Mutating a nanobody against a thioredoxin family protein

The target is a thioredoxin family protein from Actinomycetes.

Target sequence: MRGSDDTGRSDGDGGARSGLAAELGTELGERATLVQFSSAFCAPCRATRRVLDEVAAMVPGVTHVEIDAEARLDLVRRLGVERTPTVLVLDADGRVVRRAAGQPRKADVIAALGAAV

Starting nanobody (VHH), numbered sequentially along the chain: QVQLQESGGGLVQPGGSLRLSCAASGFTSGITIMSWVRQAPGEGREWVSSIRVSDGRTWYADSVKGRFTIARDNVKNTLYLLMDSLKSDDTAVYYCAKLDISSSNVIKLYWGQGTQVTVSS

Here is the predicted structure of the unmutated complex.
């Protein structure tokens, strides 16, 4: 039951945000996090990296995190990642608000950042 | 209530020019990114250009660099897209979008109704 351990604010870190940040081994962006699962020898993954890097540069508080799918099969299985690239858009609390398999269009990434409303 | 209204679209010949306008309401105390996004029939949305209101920094898609200019009139709160050297590939409905990030970190995205640009020989 998660409800008992989500209420604490202990050290001013992002501990109440989401367990996904801990599993990723990274801190969430203040406003959103663009998580990309990639593999070796993947041209669409390189194209996706360029798109996500630019969106993160454009919108302050948005970060791009790239996960090597071959090194994190635990996450791949648990999150149901079936192909690379796969992109997850996380809100400030670490909740997945959008998911896309394959290379996303930049317009769709920008639109996903507005999904909080 | 935020409202976005585009205008200035029309039919032009290749090599021609158009200026699109987007009348926008409101300004938040946070961050605003204004963008042009286009969509041709049967295609996905294609991002064209953005401007960050706070510092005036701009970004352009490679397909339009050197031909299109994004600009904003802060007094009128109006976004422009100056399109020169138009090609048939530029035919699309052009949408104005406004991404607001409030001081409380709430992100809101607003879209206009779109204006049709048709480049035809």
């Amino acid at each position: 039951m998660r409800g008992s351990d989500d209420t604490g604010r202990s050290d001013g870190d992002g501990g109440a945000r989401s367990g996904l940040a801990a599993e990723l081994g990274t801190e969430l962006g203040e406003r959103a996090t663009l998580v990309q699962f990639s593999s070796a020898f993947c041209a669409p993954c390189r194209a996706t990296r360029r798109v996500l890097d630019e969106v993160a540069a454009m919108v302050p508080g948005v970060t791009h995190v790239e996960i090597d799918a071959e090194a994190r099969l635990d996450l791949v299985r648990r999150l149901g990642v079936e192909r690379t690239p796969t992109v997850l858009v996380l809100d400030a609390d670490g909740r997945v608000v959008r998911r896309a398999a394959g290379q996303p269009r930049k317009a769709d990434v920008i639109a996903a950042l507005g999904a909080a409303v | 209530q935020v409202q976005l209204q585009e205008s200035g679209g029309g039919l032009v010949q290749p090599g021609g020019s158009l200026r699109l306008s987007c009348a926008a309401s409101g300004f938040t105390s946070g961050i605003t990114i204004m963008s042009w996004v286009r969509q041709a029939p049967g295609e996905g949305r294609e991002w064209v250009s953005s401007i960050r209101v706070s510092d005036g920094r701009t970004w352009y898609a490679d397909s339009v660099k050197g031909r299109f200019t994004i600009a904003r009139d802060n007094v009128k709160n109006t976004l422009y897209l100056l399109m020169d050297s138009l090609k048939s590939d530029d035919t699309a409905v052009y949408y104005c979008a406004k991404l607001d990030i409030s001081s409380s970190n709430v992100i809101k995205l607003y879209w206009g109704q779109g204006t049709q640009v048709t480049v035809s020989s």

All structures and effects on binding described here are computed, with none measured in an experiment.

Q: Trial 1 makes I107Y in the nanobody's CDR3. How does it compare with the starting design?

A: It ranks far worse. The binder's I107 rests against L113 in a target helix, but with tyrosine there the complex cannot be modelled with confidence. A rigid ring tipped with a polar hydroxyl may fit poorly against this leucine. The starting design remains the best design so far, and each trial begins from it until another replaces it.

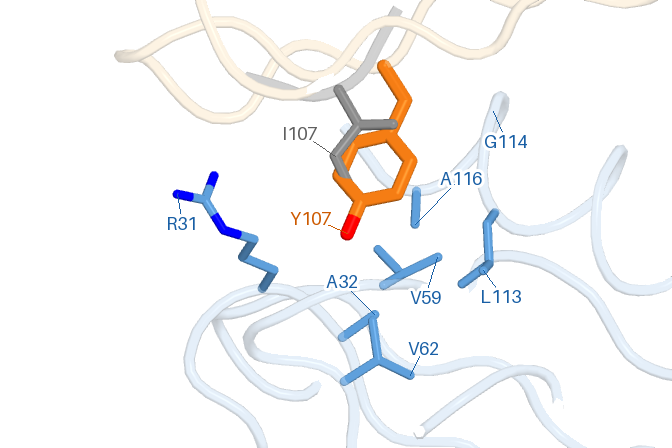
I107Y is shown with the old side chain in gray, the new one in orange, and target residues including R31, L113 and G114 in blue. Here and below, any dashes link polar atoms that lie close in one sampled model; the text goes by what most predictions agree on, which may be fewer bonds.

Q: What happens in trial 2, which pairs a CDR2 mutation with one in CDR3, R52N/L109E?

A: The pair is predicted to be very harmful. The binder's R52 hydrogen bonds to the backbone of target M58, and its L109 lies against target A111 and G114. After the mutations, no reliable binding position emerges. Asparagine may be too short to reach that backbone, and glutamate brings a charge to a nonpolar patch, but their effects cannot be separated here.

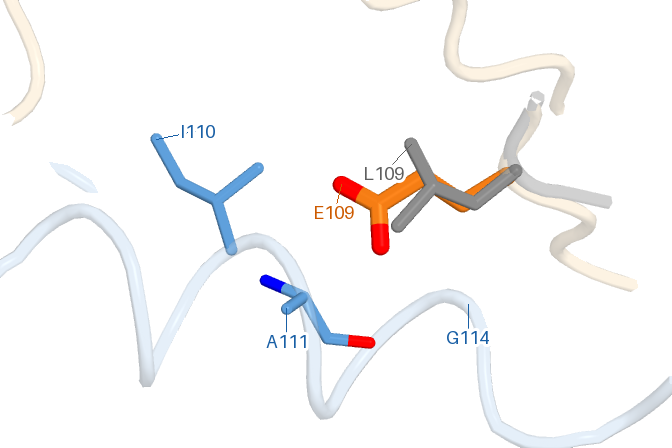
L109E is laid onto the earlier design's pose beside target I110, A111 and G114.

Q: Trial 3 puts two isoleucines into CDR2 with R52I/W59I. What is the result?

A: This variant is expected to be a much weaker binder, and its placement on the target is uncertain. Isoleucine's side chain cannot donate the hydrogen bond that binder R52 makes. It also offers much less surface than binder W59, whose broad ring covers E54 and M58 on a target helix. Either loss could account for the result.

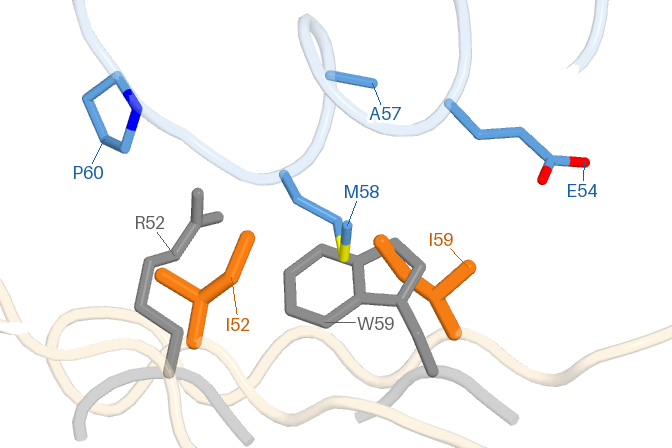
R52I and W59I appear with target E54, A57, M58 and P60.

Q: How does W59Y, an exchange of one aromatic residue for another, fare in trial 4?

A: It ranks far worse than the best design so far. The original tryptophan spans target E54 and M58, whereas the tyrosine variant has no dependable pose. Since this mutation stands alone, it suggests that aromatic character is not enough and that the size or shape of tryptophan's double ring matters.

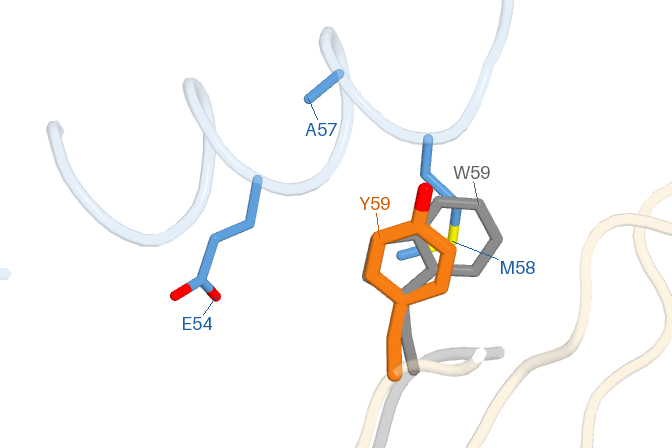
W59Y is drawn next to target E54, A57 and M58.

Q: Trial 5 combines R52V/I107M, in CDR2 and CDR3. What is predicted?

A: Much weaker binding is predicted, with no convincing arrangement of the two proteins. Valine cannot replace the hydrogen bond from binder R52 to the target's M58 backbone. Methionine keeps the binder hydrophobic where I107 meets target L113, though it is longer and more flexible. The valine is the sharper chemical change, but this trial isolates neither mutation.

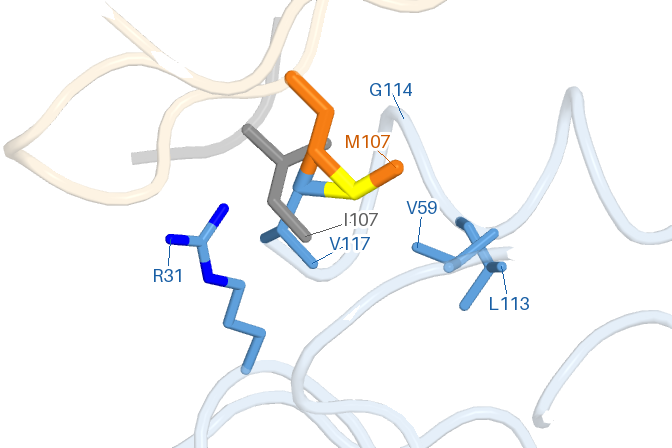
I107M is shown among target R31, V59, L113, G114 and V117.

Q: What does I31H, in CDR1, do in trial 6?

A: The mutation is predicted to be very harmful. The binder's I31 sits against P60 in a target loop, a contact between two hydrocarbon surfaces. With histidine, the nanobody can no longer be placed reliably. Its flat, more polar ring is probably a poorer partner for the proline.

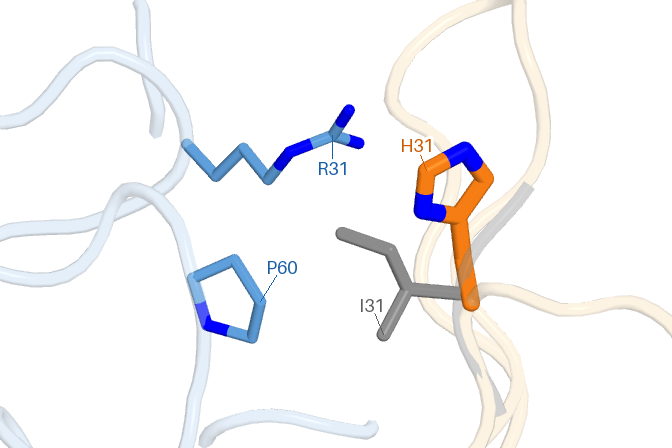
I31H appears beside target R31 and P60.

Q: Trial 7 shrinks one CDR3 side chain and enlarges another with L99V/I101F. How does it rank?

A: It ranks far worse. In the best design so far, binder L99 and I101 both touch the target's loop residue V59, and I101 also leans on target R31. The variant yields no trustworthy complex. Valine might fall short of the target, or phenylalanine might crowd it, and both could contribute.

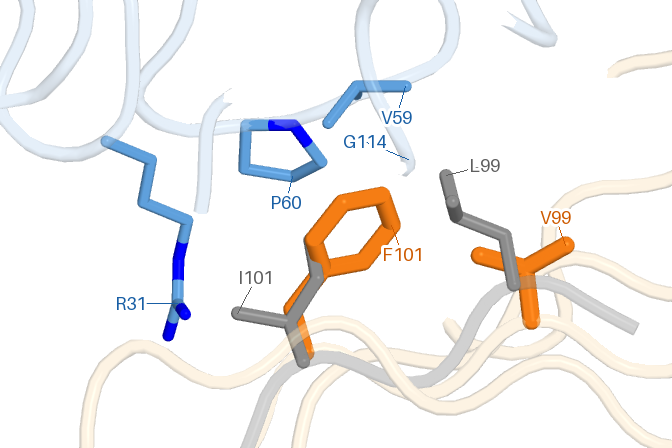
L99V and I101F are drawn with target R31, V59, P60 and G114.

Q: In trial 8, L99I swaps leucine for its isomer. What follows?

A: The design is expected to be a much weaker binder. Leucine's contact with target V59 gives way to a model too uncertain to interpret. Isoleucine has the same size and similar hydrophobicity but branches closer to the backbone, so this binder position appears to be sensitive to shape.

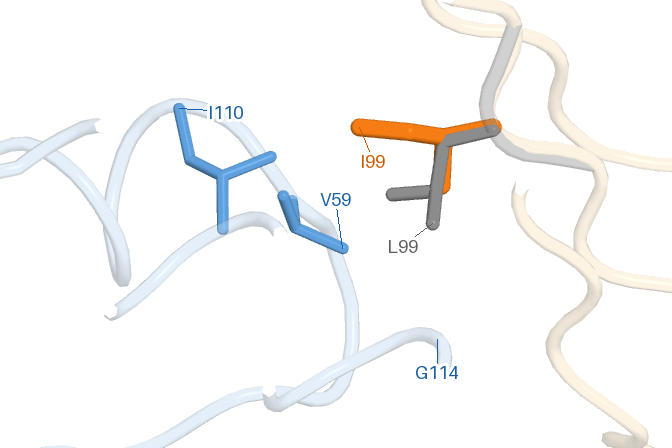
L99I is overlaid on the earlier design's pose near target V59, I110 and G114.

Q: What about an acidic residue at the same position, L99D, in trial 9?

A: Aspartate is predicted to be very harmful, and no clear binding position is found. It is shorter than leucine and negatively charged. Burying it against target V59 would probably strip away its surrounding water without supplying a polar partner in return.

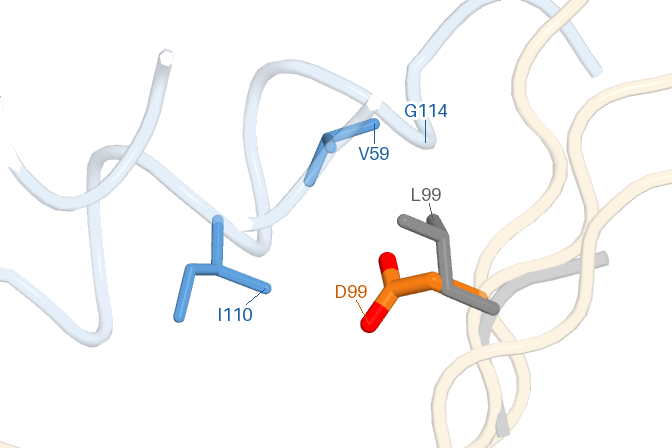
L99D is placed on the earlier design's pose with target V59, I110 and G114.

Q: Trial 10 gives that position an aromatic ring through L99F. How does the design fare?

A: It ranks far worse, with no credible pose. Phenylalanine preserves the nonpolar character of the leucine that meets target V59, but it is larger and flatter. Together with the isoleucine result, this suggests that hydrophobicity alone does not satisfy the site.

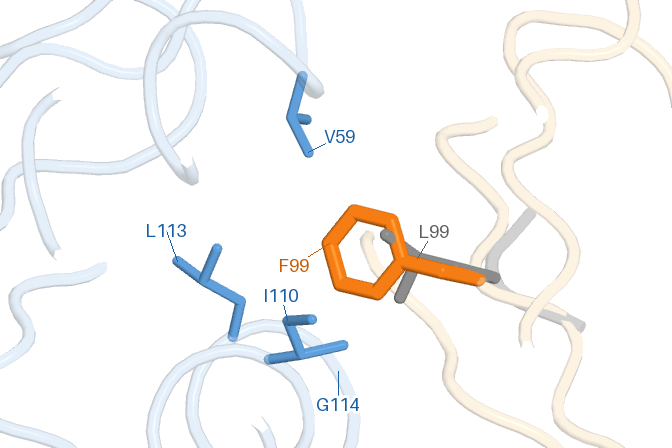
L99F is shown with target V59, I110, L113 and G114.

Q: What is the effect of W59L, in CDR2, in trial 11?

A: A much weaker binder is expected, and the model cannot settle where it sits. Leucine is hydrophobic, but it probably cannot cover target E54 and M58 as tryptophan does. As with tyrosine, a smaller side chain seems unable to stand in for the wide indole ring.

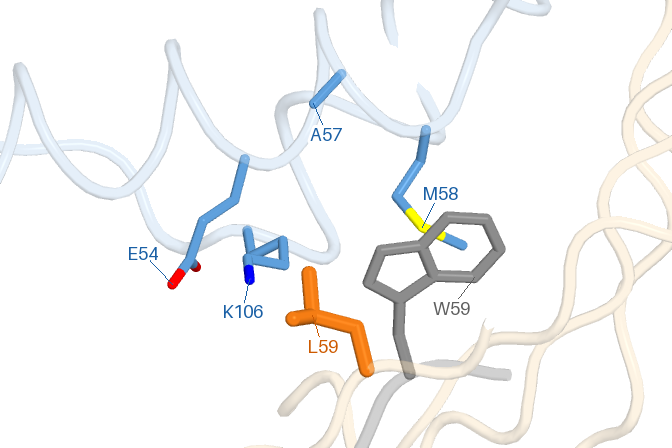
W59L appears alongside target E54, A57, M58 and K106.

Q: Trial 12 introduces a positive charge into CDR3 with L99R. What comes of it?

A: This variant ranks far worse. A long, charged side chain replaces the leucine against target V59, and the predicted complex becomes unreliable. With isoleucine, aspartate, phenylalanine and arginine each faring badly alone, the simplest reading is that binder position 99 needs both leucine's shape and its nonpolar surface.

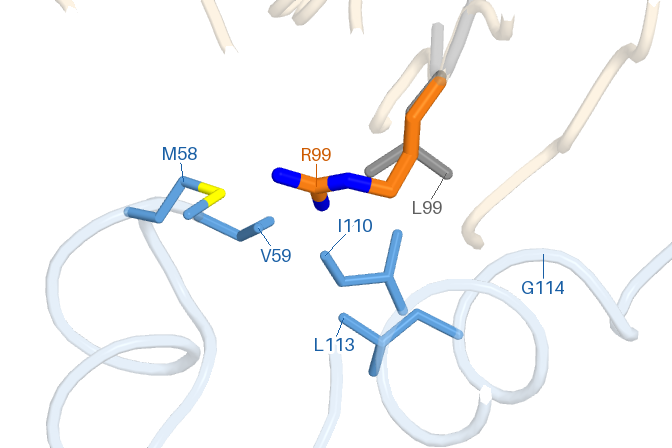
L99R is laid onto the earlier design's pose among target M58, V59, I110, L113 and G114.

Q: Trial 13 keeps each residue in its chemical class with R52K/I107V. What is the outcome?

A: Together the mutations are predicted to be very harmful, leaving the binding position unresolved. Lysine keeps the charge of binder R52 but lacks the flat guanidinium group that is well suited to bonding with backbone oxygens, such as that of target M58. Valine trims a carbon from the side chain touching target L113. Either change, or both, may be responsible.

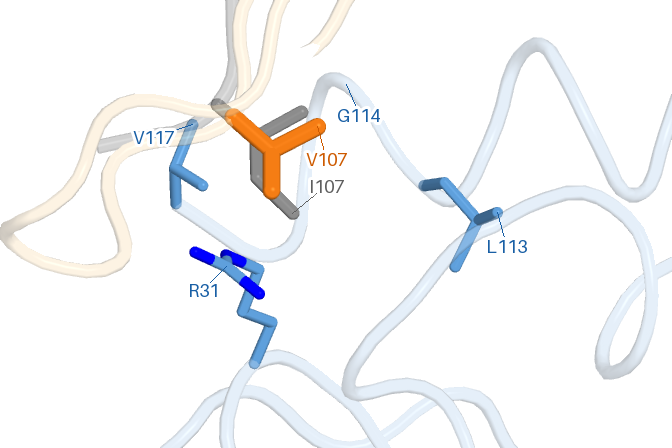
I107V is drawn near target R31, L113, G114 and V117.

Q: How does K108W, in CDR3, fare in trial 14?

A: It ranks better. The binder's K108 only grazes V117 at the end of the target chain, and tryptophan makes similarly light contact with target A116 and V117. Elsewhere, binder L99 loses its contact with target V59, and binder L109 loses target G114. These contacts do not explain the gain, although an uncharged ring may suit the nonpolar end of the target better than lysine does. K108W is carried forward in the new best design so far.

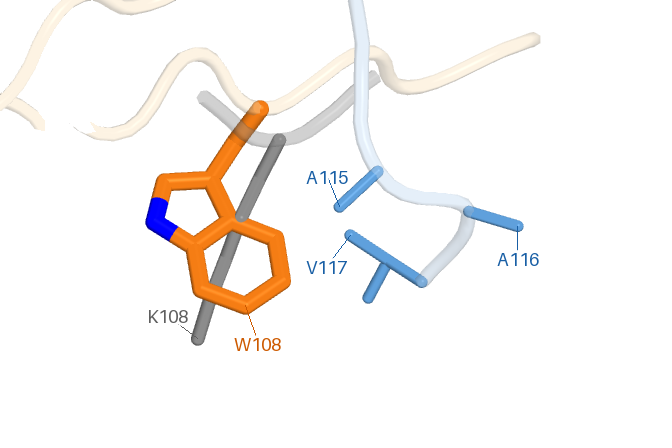
K108W is shown beside target A115, A116 and V117.

Q: Trial 15 adds L109S at the neighboring CDR3 position. What does that do?

A: The mutation is predicted to be harmless, ranking about level with the best design so far. Leucine presses against target A111, while the small serine only brushes A111 and G114. Binder L99 meanwhile gains a contact with target I110, which may compensate. A large side chain at binder position 109 seems dispensable in this design, but serine brings no clear benefit and is not kept.

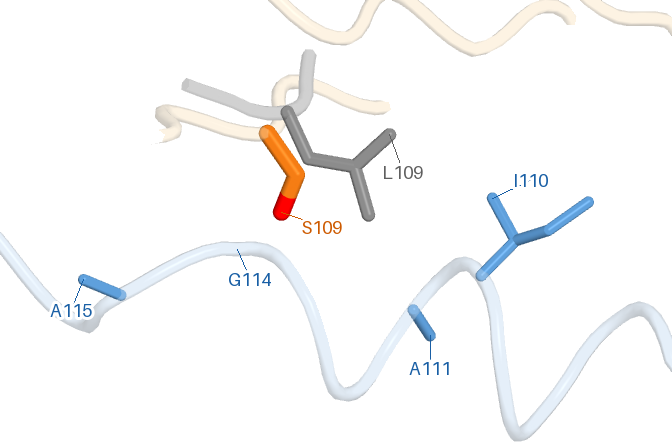
L109S appears with target I110, A111, G114 and A115.

Q: What happens when trial 16 makes R52Y in the design carrying K108W?

A: The result is expected to be a much weaker binder. At this stage binder R52 hydrogen bonds to the backbone of target A57 and M58, near the end of a helix. The tyrosine variant cannot be positioned with any certainty. Its stiff ring and lone hydroxyl probably cannot reproduce arginine's bonding, which fits the earlier pairs that removed R52. Arginine stays.

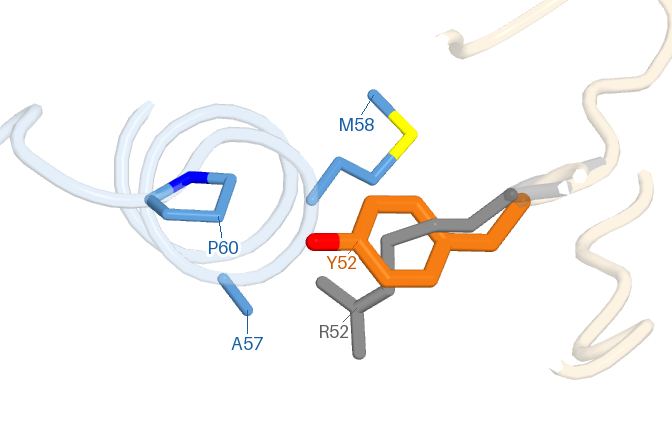
R52Y is drawn with target A57, M58 and P60.

Q: Trial 17 exchanges isomers in CDR1 with I33L. How does it compare?

A: It is predicted to be helpful. The binder's I33 touches target M58 and V59, whereas leucine keeps only M58. Elsewhere in the binder, framework W47 gains contact with target M58 and L109 regains target G114, while R52 loses its hydrogen bond to the M58 backbone. The benefit may come from a small resettling of the interface, since the leucine itself adds no partner. The best design so far now carries I33L/K108W.

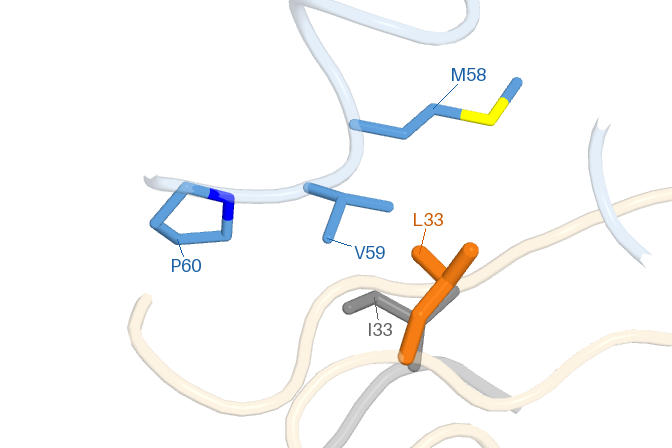
I33L is shown next to target M58, V59 and P60.

Q: Trial 18 makes W59Y in this updated design. What is predicted here?

A: It ranks far worse than the best design so far. This time the pose can be interpreted: tyrosine still rests on target M58 but lacks tryptophan's contact with target E54. That supports the idea that the larger ring bridges these residues, which lie a helical turn apart. The binder keeps W59.

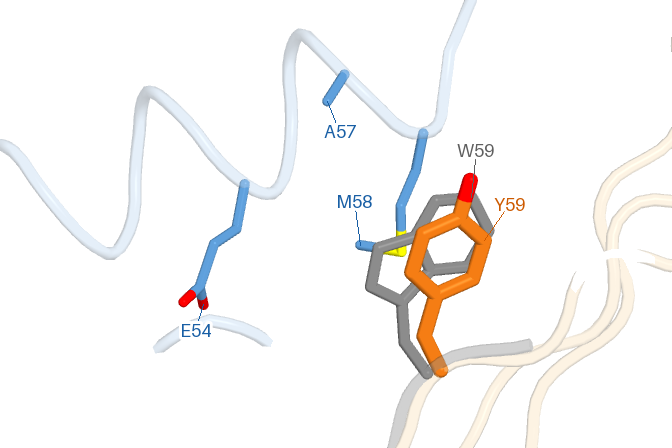
W59Y appears beside target E54, A57 and M58.

Q: What does the CDR3 pair I107M/L109F do in trial 19?

A: The variant is expected to be a stronger binder. Like the isoleucine before it, binder M107 lies against target R31 and L113 and forms a backbone-to-backbone hydrogen bond with target A115, though it gives up G114. Binder F109 keeps target A111 and trades G114 for I110. Binder L99 also gains target V59 and L113, while binder W47 loses target I110 and binder Y110 loses target V117.

Closer packing of CDR3 against the target's larger hydrophobic side chains may explain the gain, but neither mutation can be credited alone. Methionine's presence here hints that R52V was the main problem in trial 5, although the surrounding design differs. Both mutations are kept.

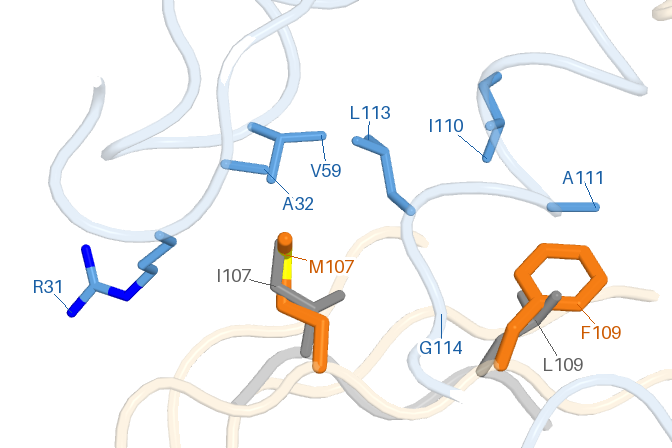
I107M and L109F are shown with target residues including R31, I110, A111, L113 and G114.

The best design overall carries I33L/I107M/K108W/L109F. It ranks far better than the starting nanobody, and its interface is predicted with confidence.

Final sequence: QVQLQESGGGLVQPGGSLRLSCAASGFTSGITLMSWVRQAPGEGREWVSSIRVSDGRTWYADSVKGRFTIARDNVKNTLYLLMDSLKSDDTAVYYCAKLDISSSNVMWFYWGQGTQVTVSS

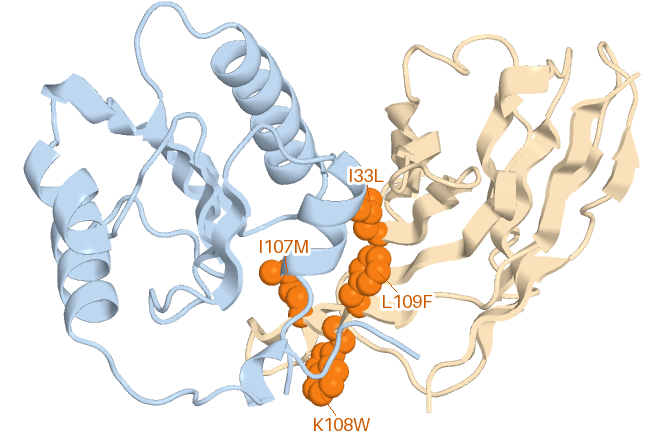
The whole final complex shows the target in pale blue and the binder in pale orange, with side chains that differ from the start as orange spheres.

Q: What does this target want from a binder?

A: The predictions favor a mostly hydrophobic surface fitted across two target helices and their neighboring loops, with a few well-placed hydrogen bonds. Around target M58, they favor tryptophan at binder position 59 to span E54 and M58, and arginine at 52 to bond with the backbone of A57 and M58, as it does in the final design. Leucine is preferred to isoleucine at binder position 33, also against M58, while binder I31 supplies a nonpolar partner for target P60. In the framework, V37 meets target A107 and W47 meets target M58, K106 and A107, though no trial tests either residue.

In CDR3, the favored arrangement has leucine at 99 against target V59 and L113, with methionine at 107 and phenylalanine at 109 together covering target R31, L113, I110 and A111. Tryptophan is preferred to lysine at 108, where it ends up resting on target V117. Binder I101 and N105 flank target R31, with N105 providing a hydrogen bond.

The predictions argue against shrinking binder W59, replacing R52, or changing the shape or charge of L99, and also against histidine at 31 or tyrosine at 107. Binder position 109 is more forgiving, since it accepts serine, although glutamate there remains suspect from a paired trial. Chemical similarity is a poor guide at this interface: swapping leucine and isoleucine is predicted to help at binder position 33 and to do great harm at 99, so each side chain's shape has to suit its own patch of the target.